# Side-chain replacements in a minibinder for a RidA family protein

The target was a RidA family protein: MSGVRQISSGSSFEALAGYSRAVVDGDWIHVSGTTGFDYLDMSIVDDAVQQTHQCFSNISAALAQADASLDDVVRVRYLLSDASLFAQVAPIFGHYFARARPAATAMVVGLIDPRMKIEIEVTARRGASSGA

The starting minibinder had this sequence: MDFEELAEILREEYGEDASYFGNEETGIETVFVREEEDTDDGYYIRHIVLVRNKDDPDNVRVYTVEGRRRR

Modelled complex:
């Protein structure tokens, strides 16, 4: 019997690469790197600001399936395709994480699809926001 | 419609959960609102985001990002 639960977003990449949108291990929720794709139809817009909002929408949907929210996020990693994007998107990070204020890393890396401008990875702990 | 003025109006109801950001380099401006609503089995968190470029002010895009925590 597995001690963890897998969460799917319906993305074809999950089946292809053998990963889950998120893994729930007790109160801990490990969300895979999440992109600006709309995973229902695999479309992605060209704009970094819009991709960032889509990332947070996808993450929030995954967390909700584990009875958690963005307020429960304790660790975040931002993967940007170019350093010039940070000024455009950092205020968005501040909005979504105004309550949670997670430990954060931001870095510039090559992303798997050249259309991707940002990928976001989070770890949440169910109940983290209630201690605040 | 002036986004900065809209955010000031929204701050009357939402306080610090409403804000404005304008990026002068790109021309992109954003109004953010966070709201919460209690439900029978938890509460519902909604982020409402309006985005436009100042050069195309009639083209407003709206994002709603929703989450839910169970009690």
């Amino acid at each position: 019997m597995s001690g963890v639960r897998q969460i799917s977003s319906g993305s074809s990449f999950e089946a292809l690469a053998g990963y889950s949108r998120a893994v729930v291990d007790g109160d801990w929720i490990h969300v895979s790197g999440t992109t600006g794709f709309d995973y229902l139809d695999m479309s992605i817009v060209d704009d970094a600001v819009q991709q960032t909002h889509q990332c947070f929408s996808n993450i929030s949907a995954a967390l909700a399936q584990a009875d958690a929210s963005l307020d429960d996020v304790v660790r975040v990693r931002y993967l940007l395709s170019d350093a010039s994007l940070f000024a455009q998107v950092a205020p968005i990070f501040g909005h979504y994480f105004a309550r949670a204020r997670p430990a954060a890393t931001a870095m510039v890396v090559g992303l798997i699809d050249p259309r991707m401008k940002i990928e976001i990875e989070v770890t949440a702990r169910r109940g983290a926001s209630s201690g605040a | 419609m002036d986004f900065e003025e809209l955010a000031e109006i929204l701050r009357e109801e939402y306080g610090e959960d409403a804000s404005y950001f304008g990026n002068e380099e790109t021309g992109i401006e954003t109004v953010f609102v966070r709201e919460e609503e209690d439900t029978d089995d938890g509460y519902y968190i909604r982020h409402i985001v309006l985005v436009r470029n100042k050069d195309d002010p009639d083209n407003v895009r709206v994002y709603t990002v929703e989450g839910r925590r169970r009690r």

All structures and changes in binding described here were predicted, not measured.

1. The first variant, Glu66Pro, left predicted affinity about the same. The binder's loop glutamate had made a backbone hydrogen bond to target Ser60, and proline kept it, suggesting that the contact did not need the acidic side chain. The starting design remained the template.

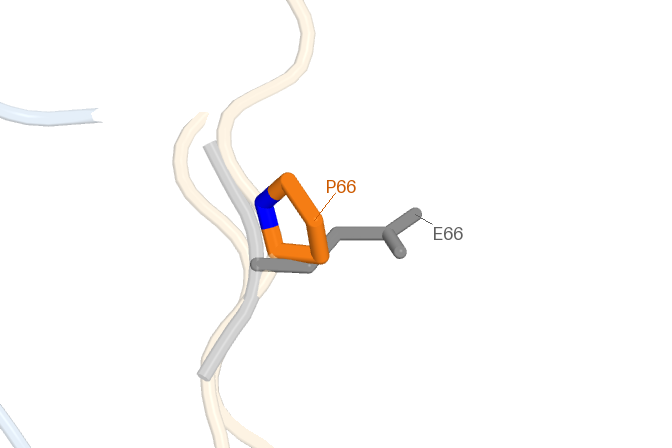
Glu66Pro, with the old side chain gray and the new one orange; target residues are blue in close-ups, but none is near enough here. The close-ups each come from a single predicted structure, whose polar contacts are dashed; the description keeps to bonds found in a majority of the models.

2. Tyr63Leu and Val65Ile together lowered predicted affinity. In the binder's fourth strand, Tyr63 had rested against target Gln50 and His53, and Val65 against target Phe56, Ser57 and Tyr96. The variant could not be placed reliably on the target, leaving neither replacement individually to blame.

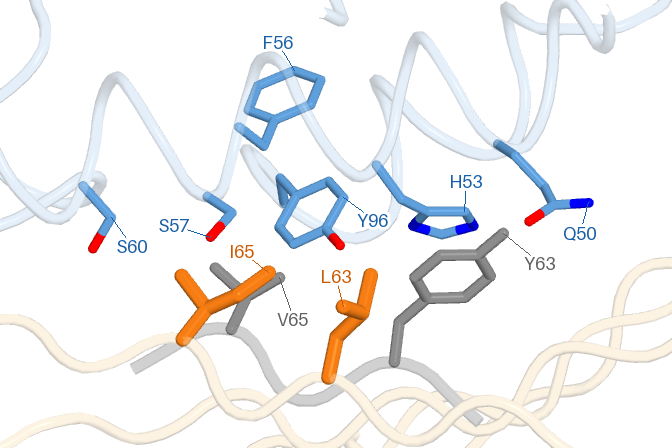
Tyr63Leu and Val65Ile with target Gln50, His53, Phe56, Ser57, Ser60 and Tyr96.

3. With Arg70Lys, predicted affinity hardly moved. Like arginine, lysine lay against target Asp67 and formed a salt bridge, so either positive side chain seemed to serve this loop position. The template kept arginine.

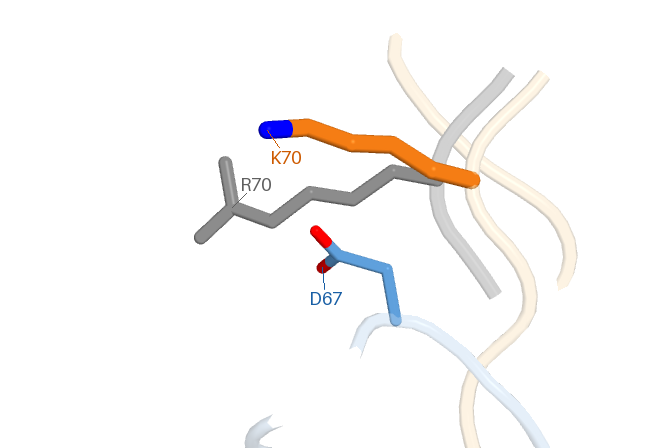
Arg70Lys with target Asp67.

4. Val33Ile also made no appreciable difference to predicted affinity. Both side chains only grazed target His95 from the second strand, and the extra carbon found no new contact. It was not kept.

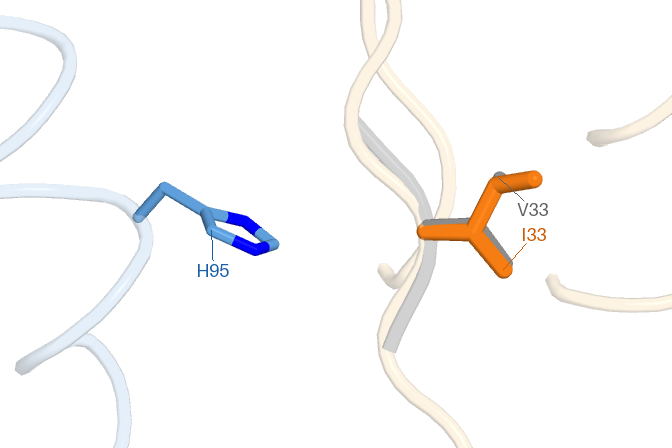
Val33Ile with target His95.

5. Predicted affinity was lower with Arg34Lys. This second-strand arginine had formed a salt bridge with target Asp71 while lying against target Arg99, despite their like charges. Lysine gave no dependable model of the complex. Arginine's flat guanidinium group can stack and share hydrogen bonds in ways lysine cannot, which may explain why charge alone was insufficient.

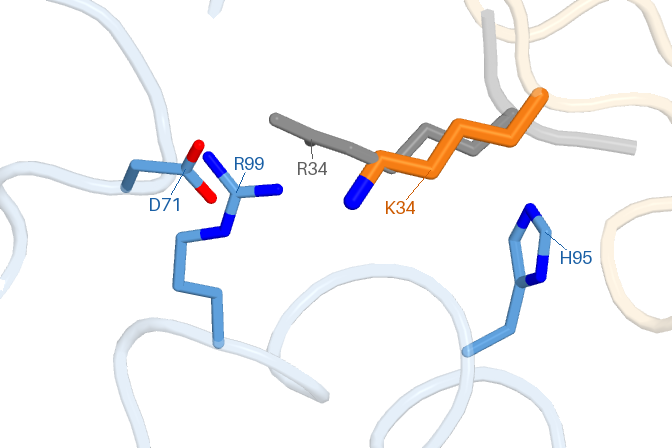
Arg34Lys with target Asp71, His95 and Arg99.

6. Combining Ser19Asp with Val33Ile left predicted affinity essentially unchanged. First-strand position 19 had no consistent target contact with either side chain, and position 33 again just brushed target His95. Neither replacement was retained.

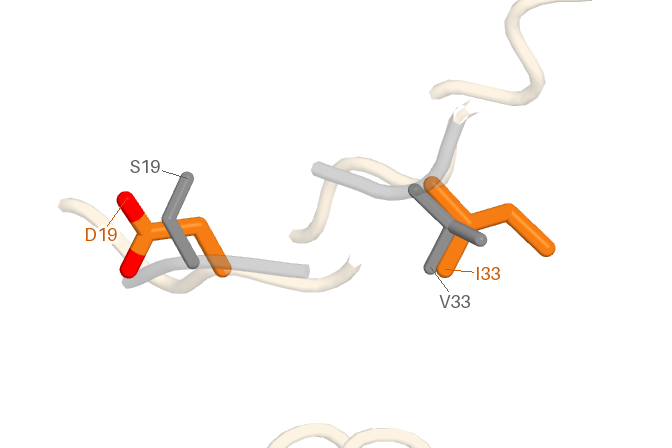
Ser19Asp and Val33Ile, with no target residue near enough to draw.

7. Ile45Arg gave lower predicted affinity. The third-strand isoleucine had only skimmed target Ser69 and Asp71. A nearby aspartate might seem an inviting partner for arginine, but the variant's binding position was uncertain, so the contacts could not explain the loss.

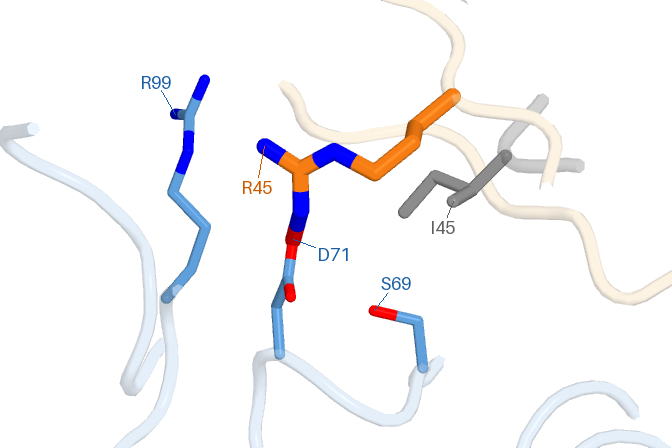
Ile45Arg with target Ser69, Asp71 and Arg99.

8. For Tyr63Phe, predicted affinity matched the template's fairly closely. Phenylalanine covered target Gln50 and His53 as tyrosine had, implying that the hydroxyl contributed little. Tyrosine stayed.

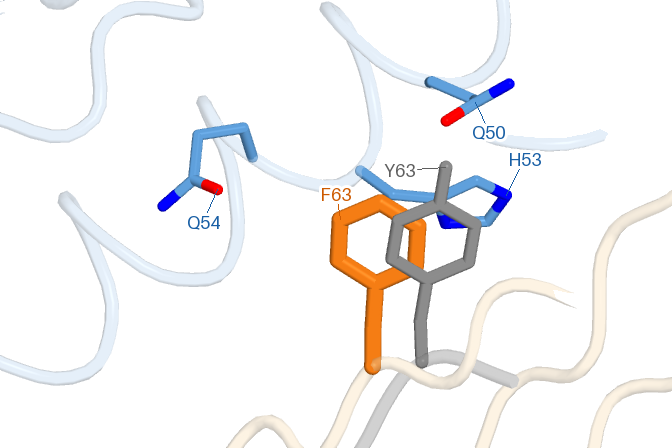
Tyr63Phe with target Gln50, His53 and Gln54.

9. Glu24Asp paired with Arg52Tyr reduced predicted affinity. Neither the binder's loop Glu24 nor its third-strand Arg52 had touched the target consistently, yet the variant had no trustworthy placement. The contacts offered no explanation, and the starting design was still the template.

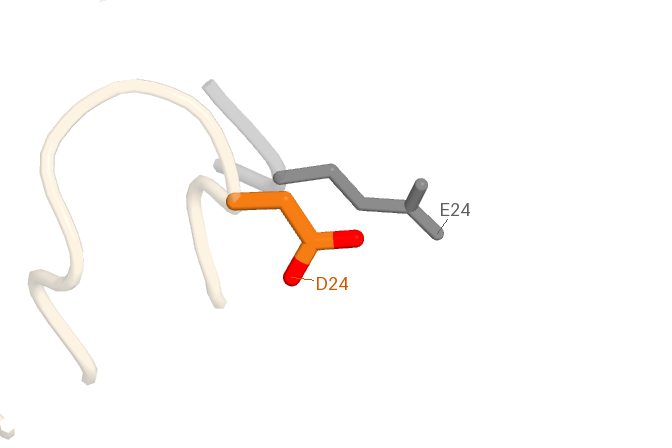
Glu24Asp, with no target residue near enough to draw.

10. Val65Leu raised predicted affinity. Leucine kept valine's contacts with target Phe56, Ser57 and Tyr96 and also reached Ser60, probably filling this partly aromatic patch more completely. Elsewhere, binder Ile28, Phe32 and Val51 gained contacts with target Asp47, Tyr96 and Gln50, respectively, while binder His47 stopped packing against target His95. This variant became the template.

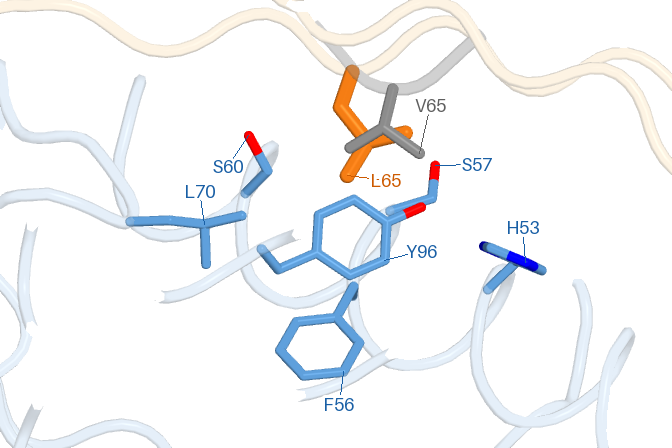
Val65Leu with target His53, Phe56, Ser57, Ser60, Leu70 and Tyr96.

11. Predicted affinity fell with Arg69Ile. In the new template, this loop arginine formed a salt bridge with target Asp71, whereas isoleucine only brushed target Ser69, Asp71 and Ser129. Losing the charge pair was a plausible cause, although binder Ile28 and Arg68 also lost their packing against target Asp47 and Asp67, respectively.

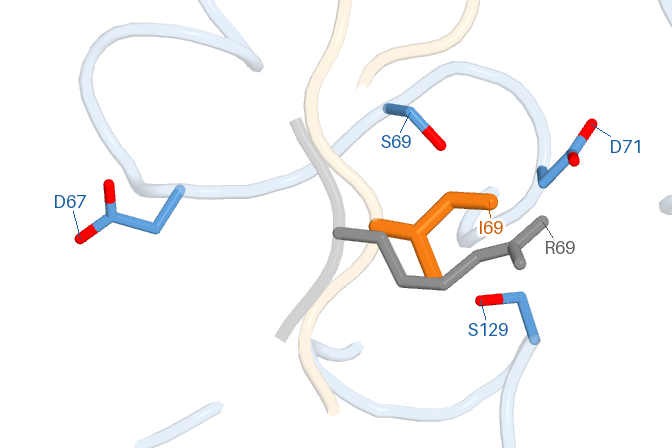
Arg69Ile with target Asp67, Ser69, Asp71 and Ser129.

12. Ile28Thr together with Tyr63Leu produced higher predicted affinity. In the second strand, threonine preserved isoleucine's packing against target Asp47 and Val49 and added a hydrogen bond to Asp47, a sensible match for a partly charged surface. Leu63 still touched target His53 but gave up tyrosine's contact with Gln54 and hydrogen bond to the Gln50 backbone. Binder Arg61 also lost a hydrogen bond to target Gln50, while binder Phe21 and Asn23 engaged target Gln88, and Asn23 reached target Val49. Credit could not be divided between the replacements, and both entered the template.

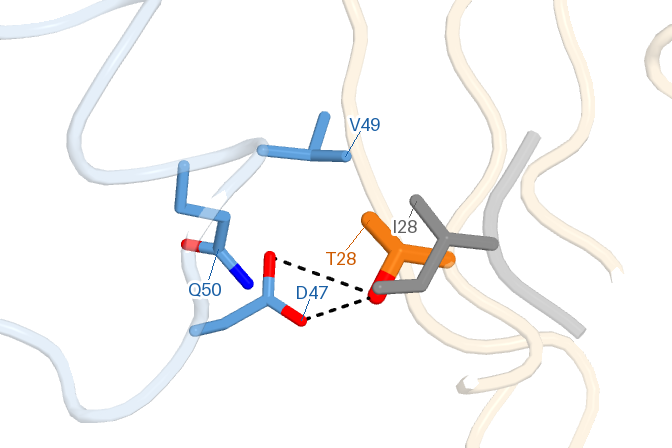
Ile28Thr with target Asp47, Val49 and Gln50.

13. With Phe21Gln, predicted affinity was much lower. The first-strand ring had spanned target Gln88, Pro91 and Ile92, but glutamine retained only Pro91. Neighboring binder residues suffered too: Ser19 lost a hydrogen bond to target His95, and Asn23 and Glu25 lost contact with target Val49 and Gln88, respectively. A flexible polar side chain was probably a poor cover for this largely hydrophobic patch.

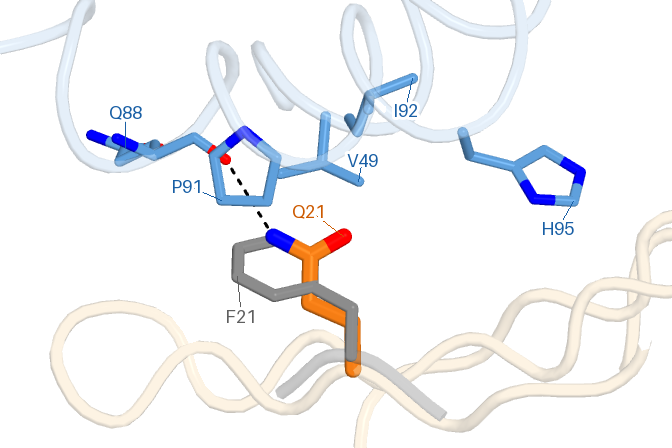
Phe21Gln with target Val49, Gln88, Pro91, Ile92 and His95.

14. Phe32Leu increased predicted affinity. Leucine sat against target His95 and Tyr96 from the second strand, just as phenylalanine had, while binder Phe21 traded its contact with target Gln88 for one with His95. The smaller side chain may have let its neighbors settle more comfortably, though its own contacts did not explain the gain. Leu32 was carried forward.

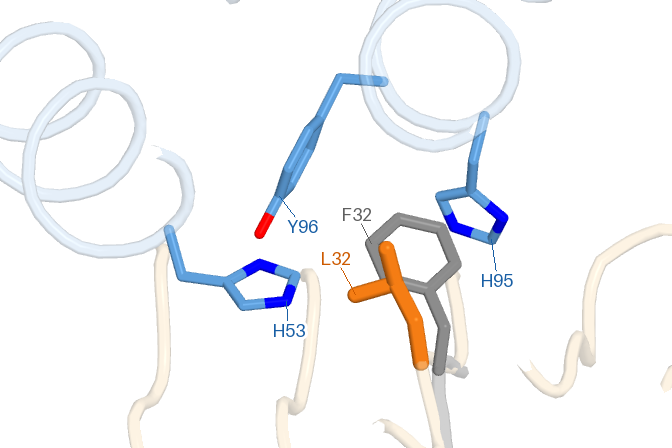
Phe32Leu with target His53, His95 and Tyr96.

15. The pair Asn23Ser and Thr26Ser lowered predicted affinity. First-strand Asn23 had packed against and hydrogen-bonded to target Gln88, which the shorter serine scarcely reached. Loop position 26 only grazed target Asp47 and Gln88 either way. The lost amide was the likelier cause, but it was not tested alone.

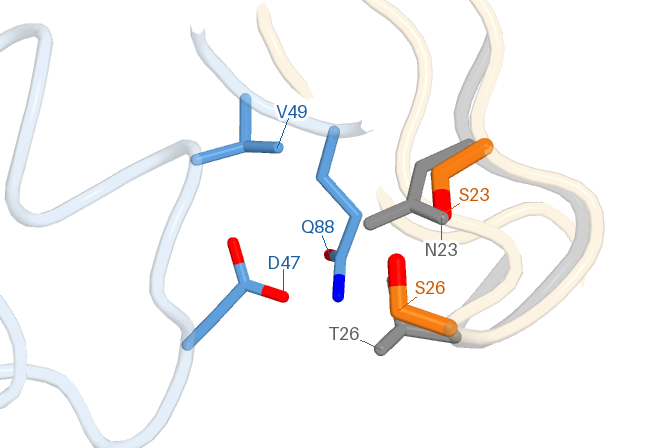
Asn23Ser and Thr26Ser with target Asp47, Val49 and Gln88.

16. Leu65Val led to lower predicted affinity. Valine still met target Phe56, Ser57 and Tyr96 but fell short of Ser60. New contacts from binder His47, Gly67 and Arg68 to target His95, Ser60 and Ala64, respectively, evidently did not compensate. As in variant 10, leucine's longer reach appeared to matter, and it stayed.

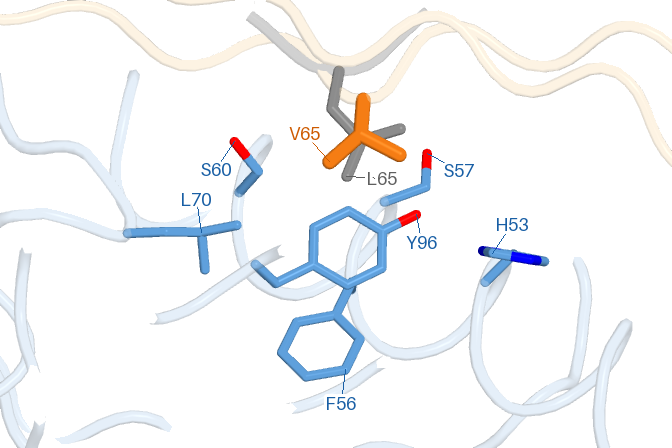
Leu65Val with target His53, Phe56, Ser57, Ser60, Leu70 and Tyr96.

17. Predicted affinity was higher when Val33Leu was combined with Glu66Pro. Position 33 remained at the fringe of target His95. Where glutamate had made a backbone hydrogen bond to target Ser60, proline now nestled against Ser60, Ala61 and Ala64, and binder Ile45 gained contact with target Ser69. Proline had made no such packing in variant 1, suggesting that its fit depended on the other replacements. Both changes joined the template.

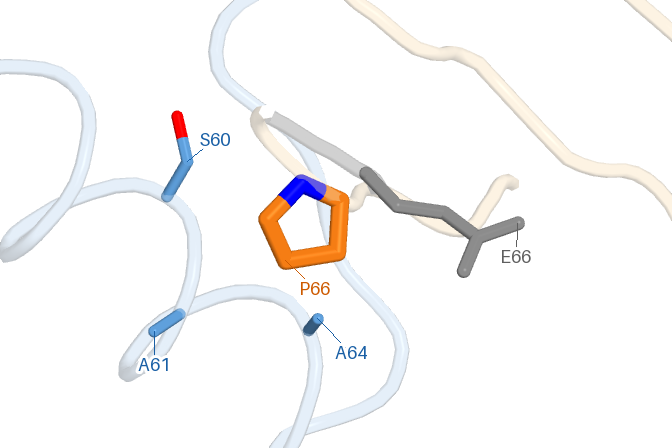
Glu66Pro with target Ser60, Ala61 and Ala64.

18. Pro66Glu on its own lowered predicted affinity. Glutamate lost proline's packing and merely skimmed target Ser60 and Ala64, although binder Ile45 picked up target Asp71. This isolated a contribution from proline in the current template, probably because its compact nonpolar ring suited the small side chains of the target helix. Proline was retained.

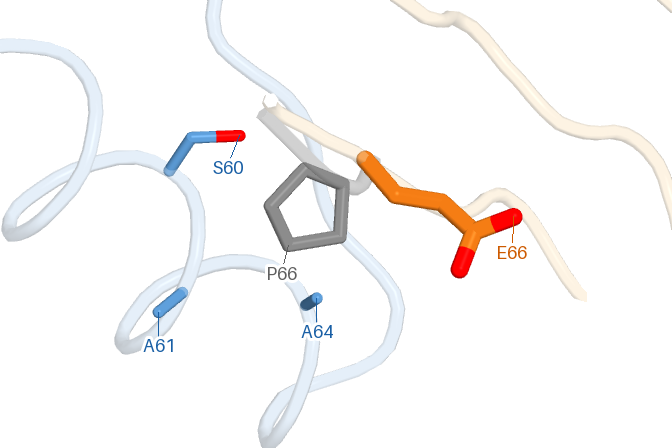
Pro66Glu with target Ser60, Ala61 and Ala64.

19. Val51Glu with Leu65Val made predicted affinity far lower. At third-strand position 51, glutamate kept valine's contact with target Gln50 but lost His53, while Val65 lost target Phe56 and Ser60. Binder Asn23, Thr28 and Thr30 also lost contacts with target Gln88, Val49 and His53, respectively, despite new ones around target Asp47 and Gln50. Leu65Val alone had cost less in an earlier template, so glutamate may have added to the damage, but its share was not isolated.

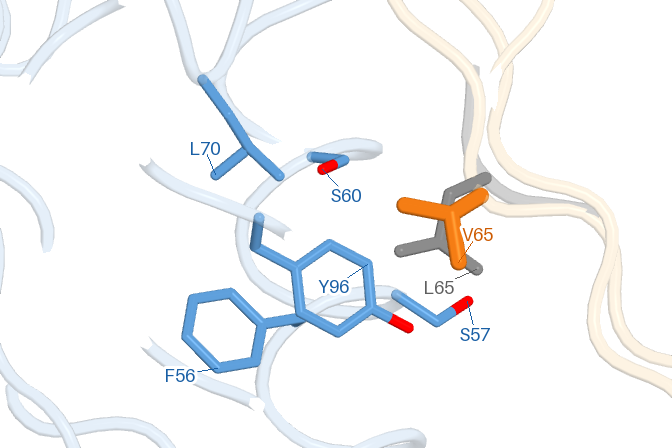
Leu65Val with target Phe56, Ser57, Ser60, Leu70 and Tyr96.

The best design was variant 17, carrying Ile28Thr, Phe32Leu, Val33Leu, Tyr63Leu, Val65Leu and Glu66Pro. Its interface was modelled with confidence, and its predicted affinity was far higher than the starting design's.

Its sequence was: MDFEELAEILREEYGEDASYFGNEETGTETVLLREEEDTDDGYYIRHIVLVRNKDDPDNVRVLTLPGRRRR

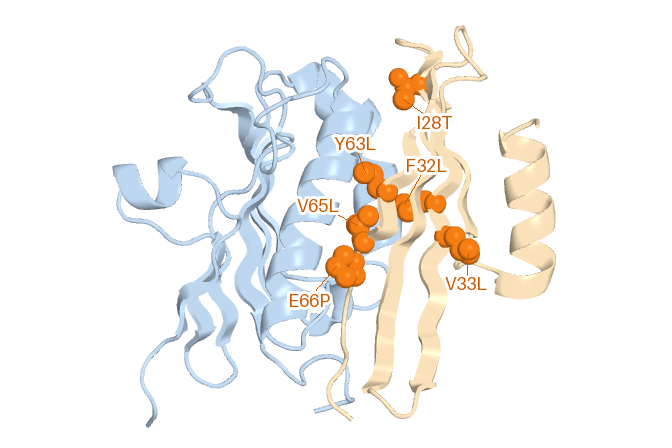
The final complex, with the target pale blue, the binder pale orange and side chains that differ from the start as orange spheres.

For this target, the predictions favored nonpolar side chains of the right size laid across its helices. The clearest were binder Phe21 over target Pro91, Ile92 and His95, binder Leu32 against target His95 and Tyr96, and binder Leu65 across target Phe56, Ser57, Ser60 and Tyr96. Once the surrounding replacements were present, binder Pro66 was preferred beside target Ser60, Ala61 and Ala64. Binder Val51 and Leu63 covered target His53, though neither was shown individually to be the best choice.

Around that core, the predictions favored polar groups that reached a partner, especially binder Arg34 at target Asp71. Binder Thr28 at target Asp47 and binder Asn23 at target Gln88 fitted the same pattern, with evidence only from paired replacements. Binder position 70 accepted either arginine or lysine. The choices to avoid, by these predictions, were glutamine at binder position 21, lysine at 34, arginine at 45, valine at 65, isoleucine at 69 and, in the final setting, glutamate at 66, with glutamate at 51 also suspect.